Side-chain changes in a nanobody against a bacterial HNH motif protein

The target was a bacterial HNH endonuclease signature motif containing protein.

Target sequence: MFGLGRHKSYITKEGYKQKYKPKSPEAREDGYVAVHRDVASRKIGRPLRANEVVHHRDGNKLNNRPSNLQVMTRKQHWRVHHPKNI

Starting nanobody, numbered sequentially along the chain: EVQLVESGGGLVQPGGSLRLSCAASGFDDFYGYGIGWVRRAPGKGEELVARIFPFNGRTSYADSVKGRFTISADISKNTAYLQMNSLRVEDTAVYYCARILIDYDTDDEDIDYWGQGTLVTVSS

Here is the predicted structure of the unmutated complex.
């Protein structure tokens, strides 16, 4: 039974769920991928660009359903979190 | 409540075509579930013949139907379709629409709701 159950998911300090999925186009060198990045890239049909991030619409970083995820630029994402200035 | 209502079944000759529809209602998020078609012939087990994930349009098919069946979805109508071409006698079955619950954290899939089924009979 090779590999089953060996690569547990975890949550980063920033609150983002990580899963082992080395075949994901968003996977890192260690084979892990941020769940929101994996799902968002599948949603848009391409890898995320260097200037793109994935926003959680309801603010819940563990809600990685496709309808809750929005790909945006880093500038757009900044404005979402700072709507009254800058 | 969740409901899946199939339609479009009937009697057809070998080589013919049918289009099945699955109208979904009561979903909190149709976009985020998968929809599958499962068939059951008398005295046989269940076979998942096709599935689609509306959020990215990805599809998959059983080998028995590849090249003959096409699954699609219209998100605006909360409806999935199964276009069945080049039908054979062995395609005779009750066809069930199924909702596929996806755990995006694990990529596990499970069927959590079933329609009532629609009969497809392929006979000369």
């Amino acid at each position: 039974m090779f590999g089953l159950g060996r690569h547990k998911s975890y949550i980063t300090k920033e609150g983002y769920k990580q899963k082992y999925k080395p075949k994901s186009p968003e996977a890192r060198e260690d084979g892990y991928v941020a769940v929101h990045r994996d799902v968002a890239s599948r949603k848009i049909g391409r890898p995320l660009r260097a200037n793109e991030v994935v926003h959680h619409r309801d603010g819940n970083k563990l809600n990685n359903r496709p309808s809750n995820l929005q790909v945006m630029t880093r500038k757009q994402h900044w404005r979402v979190h700072h709507p009254k200035n800058i | 409540e969740v409901q899946l209502v199939e339609s479009g079944g009937g009697l057809v000759q070998p080589g013919g075509s049918l289009r099945l529809s699955c109208a979904a209602s009561g979903f909190d998020d149709f976009y985020g579930y998968g929809i599958g078609w499962v068939r059951r012939a008398p005295g046989k087990g269940e076979e998942l013949v096709a599935r689609i994930f509306p959020f990215n349009g990805r599809t998959s098919y059983a080998d028995s139907v590849k090249g003959r069946f096409t699954i699609s979805a219209d998100i605006s109508k909360n409806t999935a379709y199964l276009q069945m071409n080049s039908l054979r006698v062995e395609d005779t079955a009750v066809y069930y629409c199924a909702r596929i619950l996806i755990d995006y954290d694990t990529d596990d899939e499970d069927i959590d709701y079933w329609g009532q089924g629609t009969l497809v009979t392929v006979s000369s």

All structures and binding outcomes here were predicted by computer rather than measured.

The first mutant, D29M in the nanobody's CDR1, was predicted to impair binding severely. D29 had rested against target R65, forming a salt bridge with it and a hydrogen bond with target S67. With methionine, no reliable binding arrangement emerged, plausibly because an uncharged, greasy side chain could not replace these polar bonds.

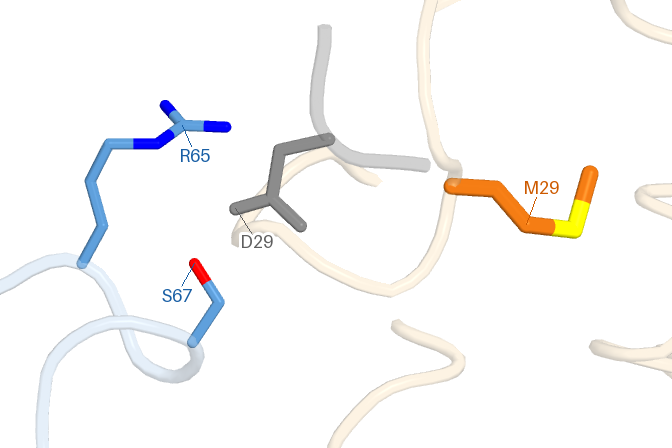
D29M is overlaid on the earlier design's pose near R65 and S67, with the old side chain in gray, the new one in orange and target residues in blue. Throughout, dashed lines are the polar contacts of just the one model drawn; only those that persist from model to model count as bonds in the text.

With Y104F in CDR3, the modelled interaction got stronger, and this became the best design so far. Both residues lay against target V39 and P66 and made a backbone hydrogen bond to target K19. Phenylalanine also reached target R42, while nanobody N56 eased away from it. Removing the hydroxyl may have suited the ring to this nonpolar patch.

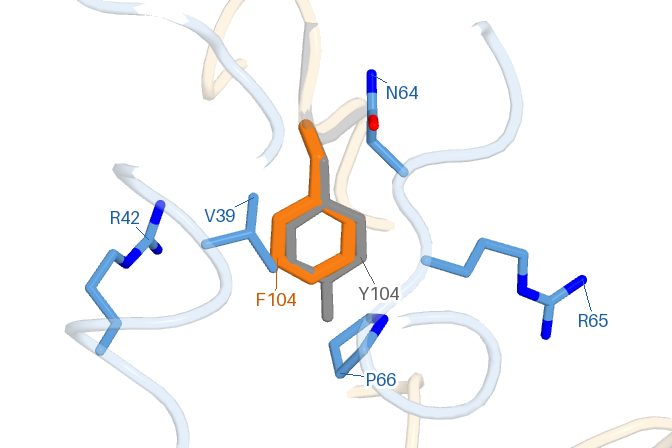
Y104F is shown among target V39, R42 and P66.

On that background, the CDR3 mutation D105G was computed to be highly unfavorable. The aspartate had lain along target K17 in a salt bridge, whereas glycine only grazed target K17, K19 and V35. Losing the charge pair probably cost this design an important anchor.

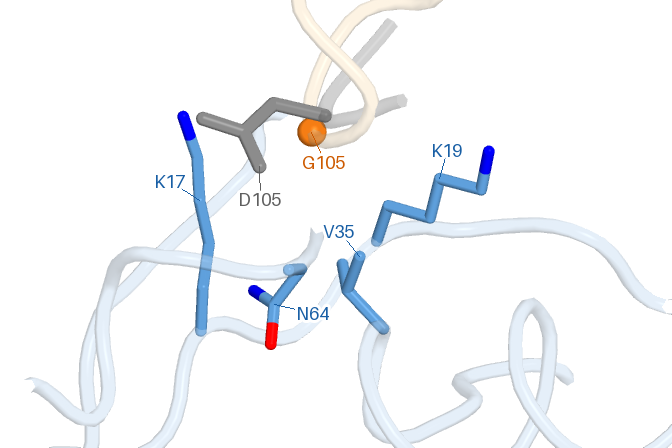
D105G is shown beside target K17, K19 and V35.

D28L, in CDR1, was predicted to diminish binding sharply. D28 had formed a salt bridge with target R65, and the leucine mutant could not be placed on the target with confidence. Leucine branches much as aspartate does, so the missing charge was the likely cause.

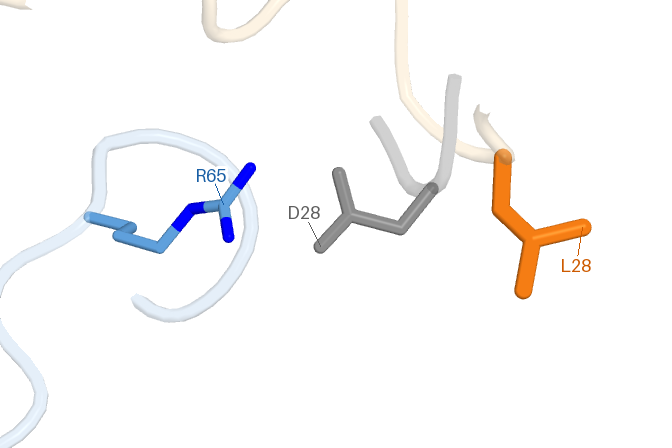
D28L is overlaid on the earlier design's pose near target R65.

The predicted effect of D29E was strongly negative. Glutamate kept the charge with which D29 had bonded to target R65 and S67, yet no dependable complex was found. Taken with D29M, this suggested that the position needed the short reach of aspartate as well as its charge.

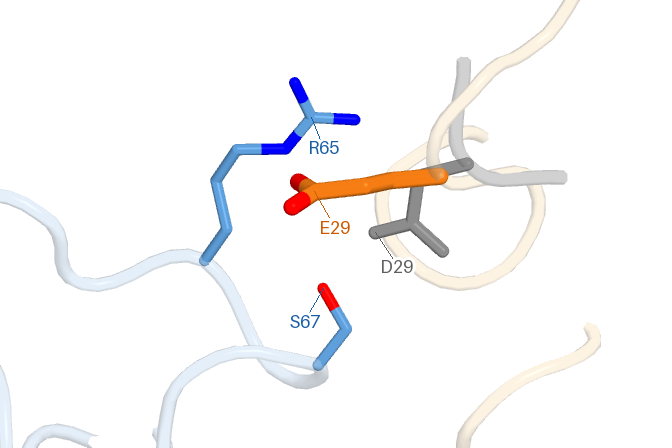
D29E is overlaid on the earlier design's pose near target R65 and S67.

D105L made the modelled interaction much weaker. Where aspartate had paired with target K17, leucine offered only hydrocarbon, and the nanobody's placement became uncertain. In this background, nonpolar bulk apparently replaced the salt bridge no better than glycine had.

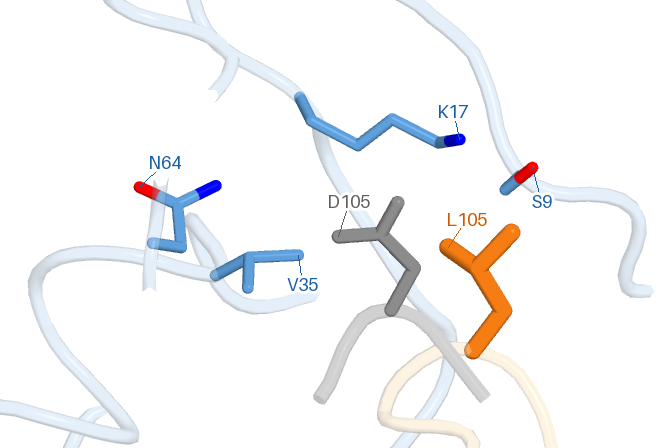
D105L is overlaid on the earlier design's pose near target K17 and V35.

Y31K, in CDR1, was predicted to impair binding greatly. The tyrosine had nestled against target K43, P66 and S67, but lysine gave no convincing bound structure. It removed a broad ring and brought a positive charge near target K43, and either could have contributed.

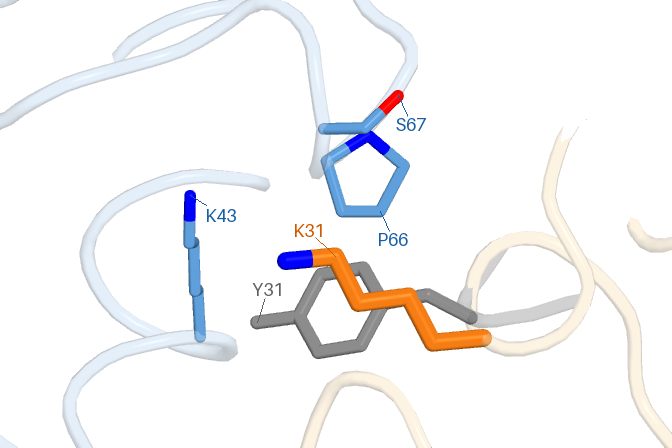
Y31K is overlaid on the earlier design's pose near target K43, P66 and S67.

F104V was computed to be very unfavorable. The phenylalanine had spanned target V39, R42 and P66, and with valine the model settled on no trustworthy arrangement. Hydrophobicity alone seemed insufficient, since a short, branched side chain covers less surface than either ring tried here.

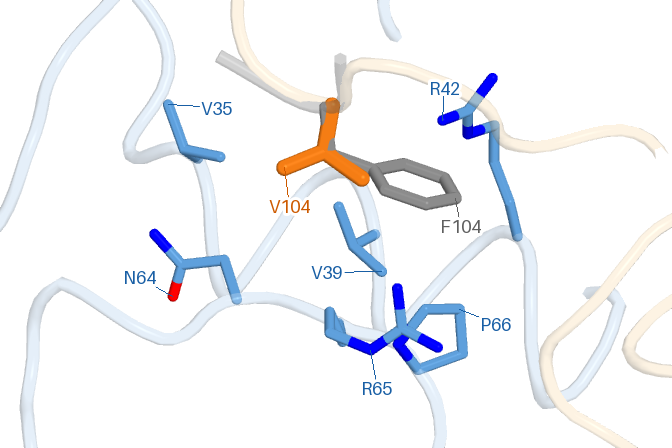
F104V is shown among target V39, R42 and P66.

G32D, in CDR1, was predicted to boost binding, and it joined Y104F in the best design so far. Glycine had merely brushed target P66. Aspartate fitted against target R65, P66 and S67, forming a salt bridge with the arginine and hydrogen bonds to the serine's side chain and backbone. Nanobody D29 gave up its own bonds to R65 and S67, so D32 seemed to take over that role from a better position.

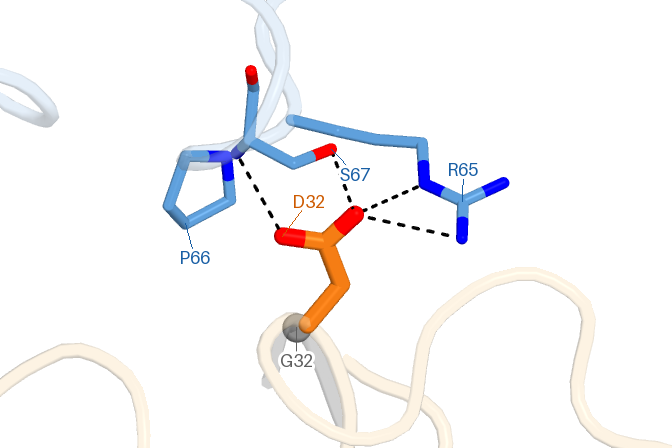
G32D is shown beside target R65, P66 and S67.

With D107Y in CDR3, the modelled interaction became far weaker. D107 had formed salt bridges with target K19, K21 and R42, despite the like charge of target D38 nearby. Tyrosine simply leaned on R42. Nanobody F104 gained contact with target R65 but lost its backbone hydrogen bond to target K19. A neutral ring appeared to be a poor partner for this basic cluster.

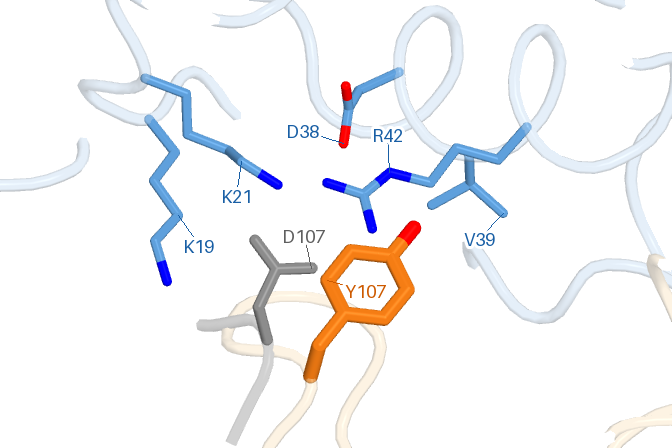
D107Y is shown among target K19, K21, D38 and R42.

The double mutant carrying D32G and D107R had a strongly negative predicted effect. It removed both the aspartate that held target R65 and S67 and the one that held target K19, K21 and R42, and no reliable complex resulted. This mutant alone could not apportion the loss.

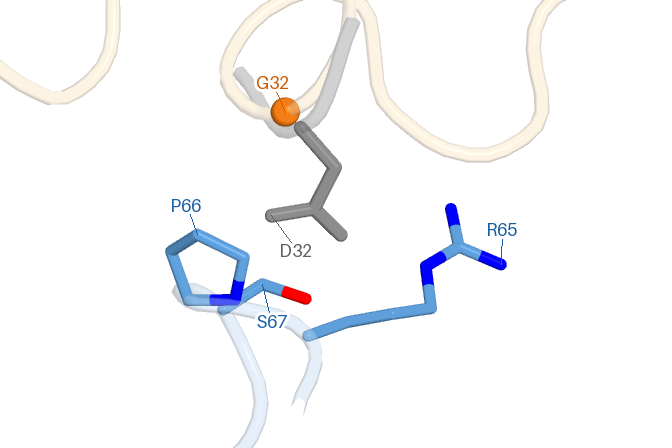
D32G is overlaid on the earlier design's pose near target R65, P66 and S67.

D107R by itself was predicted to diminish binding drastically. Even with D32 present, the nanobody could not be placed convincingly, so this mutation was enough to cause a large loss. Arginine presumably turned the attraction to target K19, K21 and R42 into repulsion, which any pairing with target D38 failed to offset.

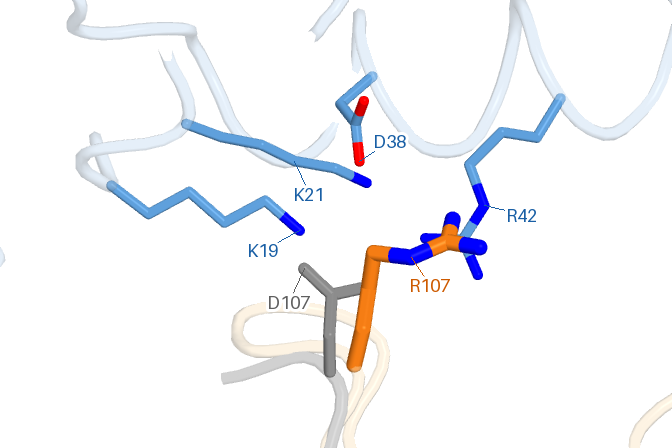
D107R is overlaid on the earlier design's pose near target K19, K21, D38 and R42.

Together, D32R and Y33R were computed to be highly unfavorable. D32 had been bonded to target R65 and S67, while Y33 had only skimmed R65. The mutant had no well-defined binding mode, perhaps because the new arginines were repelled by the target's, although their separate effects were unknown.

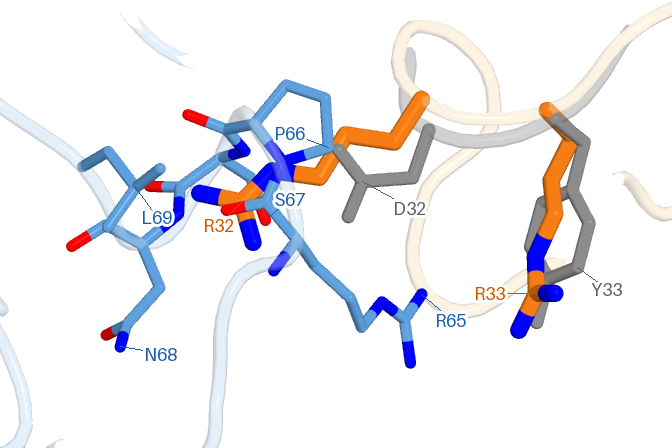
D32R and Y33R are overlaid on the earlier design's pose near target R65, P66 and S67.

D105G was tried again, now in the design containing D32, and left predicted binding essentially unchanged. It was not carried forward. As before, glycine lost the salt bridge to target K17 and made only glancing contact with target K17, K19 and V35, so the local contacts did not explain the different outcome. Firmer anchoring through D32 may have made this bridge dispensable.

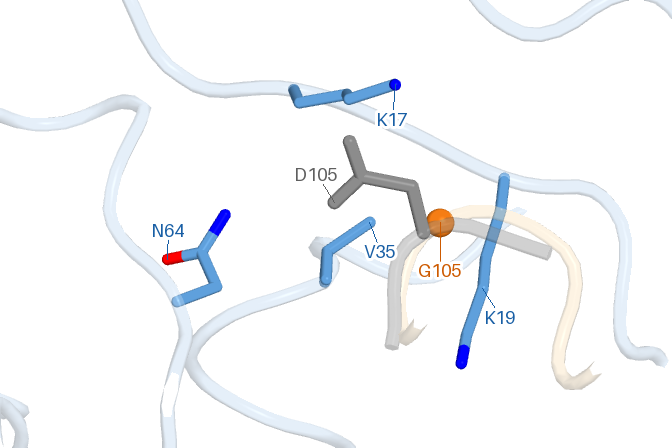
D105G is shown with target K17, K19, V35 and N64.

Combining F55D in CDR2 with D105Y was predicted to impair binding severely. F55 had lain against target R42, K43 and P66, and D105 had paired with target K17. The mutant yielded no credible complex. Since D105 had just proved replaceable by glycine, loss of the F55 ring was a plausible cause, but a bulky tyrosine at 105 could also have been responsible.

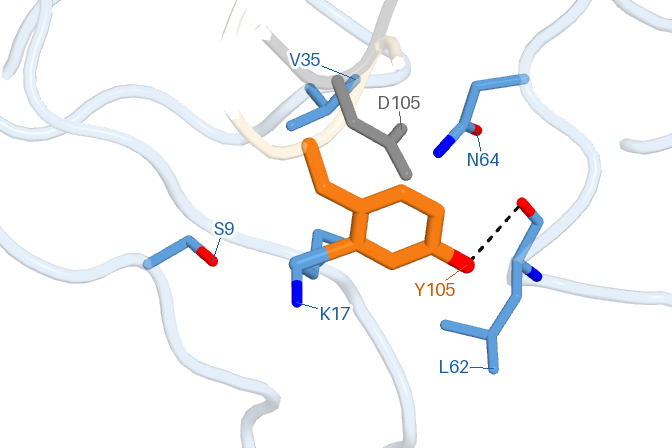
D105Y is shown near target K17, V35 and N64.

Y31F and N56E together were predicted to improve binding, and both entered the best design so far. F31 kept the tyrosine's contacts with target K43, P66 and S67. In CDR2, N56 had scarcely reached target R42 and K43, whereas E56 settled against R42 in a salt bridge. Elsewhere, nanobody D29 gained contact with target S67 and nanobody F104 with target R65, while nanobody R58 came near the like charge of R42. The new salt bridge offered a reasonable explanation, but neither mutation was tested alone.

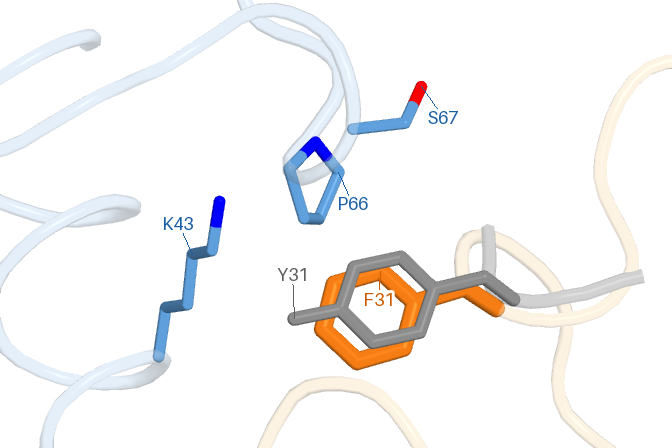
Y31F is shown beside target K43, P66 and S67.

With the reversions E56N and F104Y, the modelled interaction got weaker, and neither was kept. Asparagine lost the salt bridge to target R42, although nanobody R58 also no longer sat close to that residue. Tyrosine preserved the backbone hydrogen bond to target K19 and the contacts with target V39, R65 and P66. The contacts pointed to position 56, but the earlier Y104F result suggested that both mutations could have mattered.

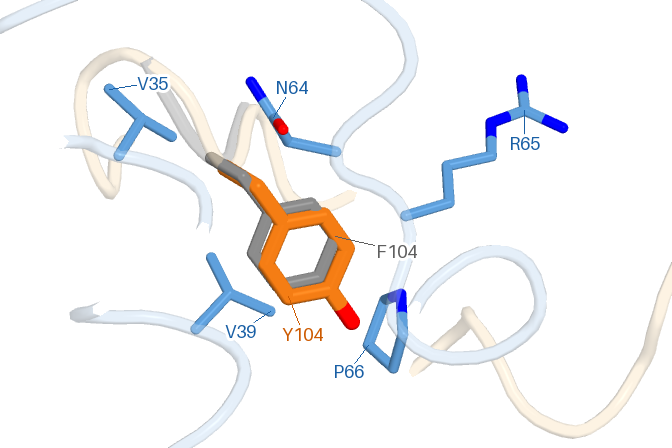
F104Y is shown among target V39, R65 and P66.

The best design overall carried Y31F, G32D, N56E and Y104F. Its interface was modelled with confidence, and its predicted binding was far stronger than that of the starting nanobody.

Final sequence: EVQLVESGGGLVQPGGSLRLSCAASGFDDFFDYGIGWVRRAPGKGEELVARIFPFEGRTSYADSVKGRFTISADISKNTAYLQMNSLRVEDTAVYYCARILIDFDTDDEDIDYWGQGTLVTVSS

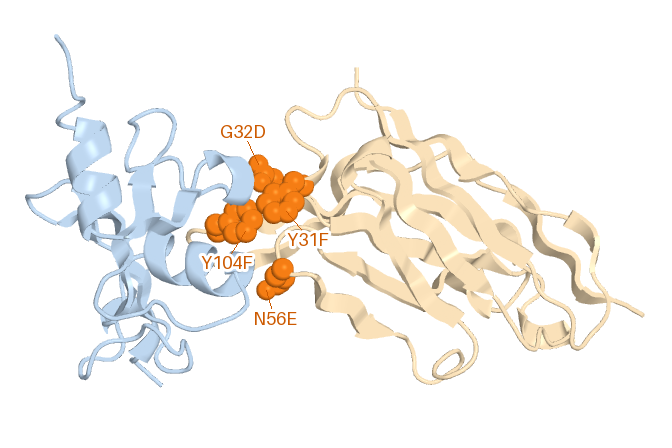
The whole final complex is shown with the target in pale blue, the nanobody in pale orange and the side chains that differ from the start as orange spheres.

Against this target, the predictions favored acidic side chains facing its lysines and arginines, arranged around aromatic rings that covered target V39 and P66. Nanobody D32 served target R65 and S67, and nanobody D107 served target K19, K21 and R42. Aspartate was also preferred at nanobody positions 28 and 29, though both were tested only before D32 was present. Glutamate at 56 probably helped by pairing with target R42, while the need for D105 opposite target K17 depended on the rest of the interface.

Among the nanobody's rings, the predictions favored phenylalanine over tyrosine at 104, accepted either at 31, and supported keeping F55, with less certainty. They argued against shrinking the ring at 104 to valine, lengthening D29 to glutamate, or trading the anchoring aspartates for hydrophobic residues. Every mutant that added a lysine or arginine facing this basic surface was predicted to bind far more weakly.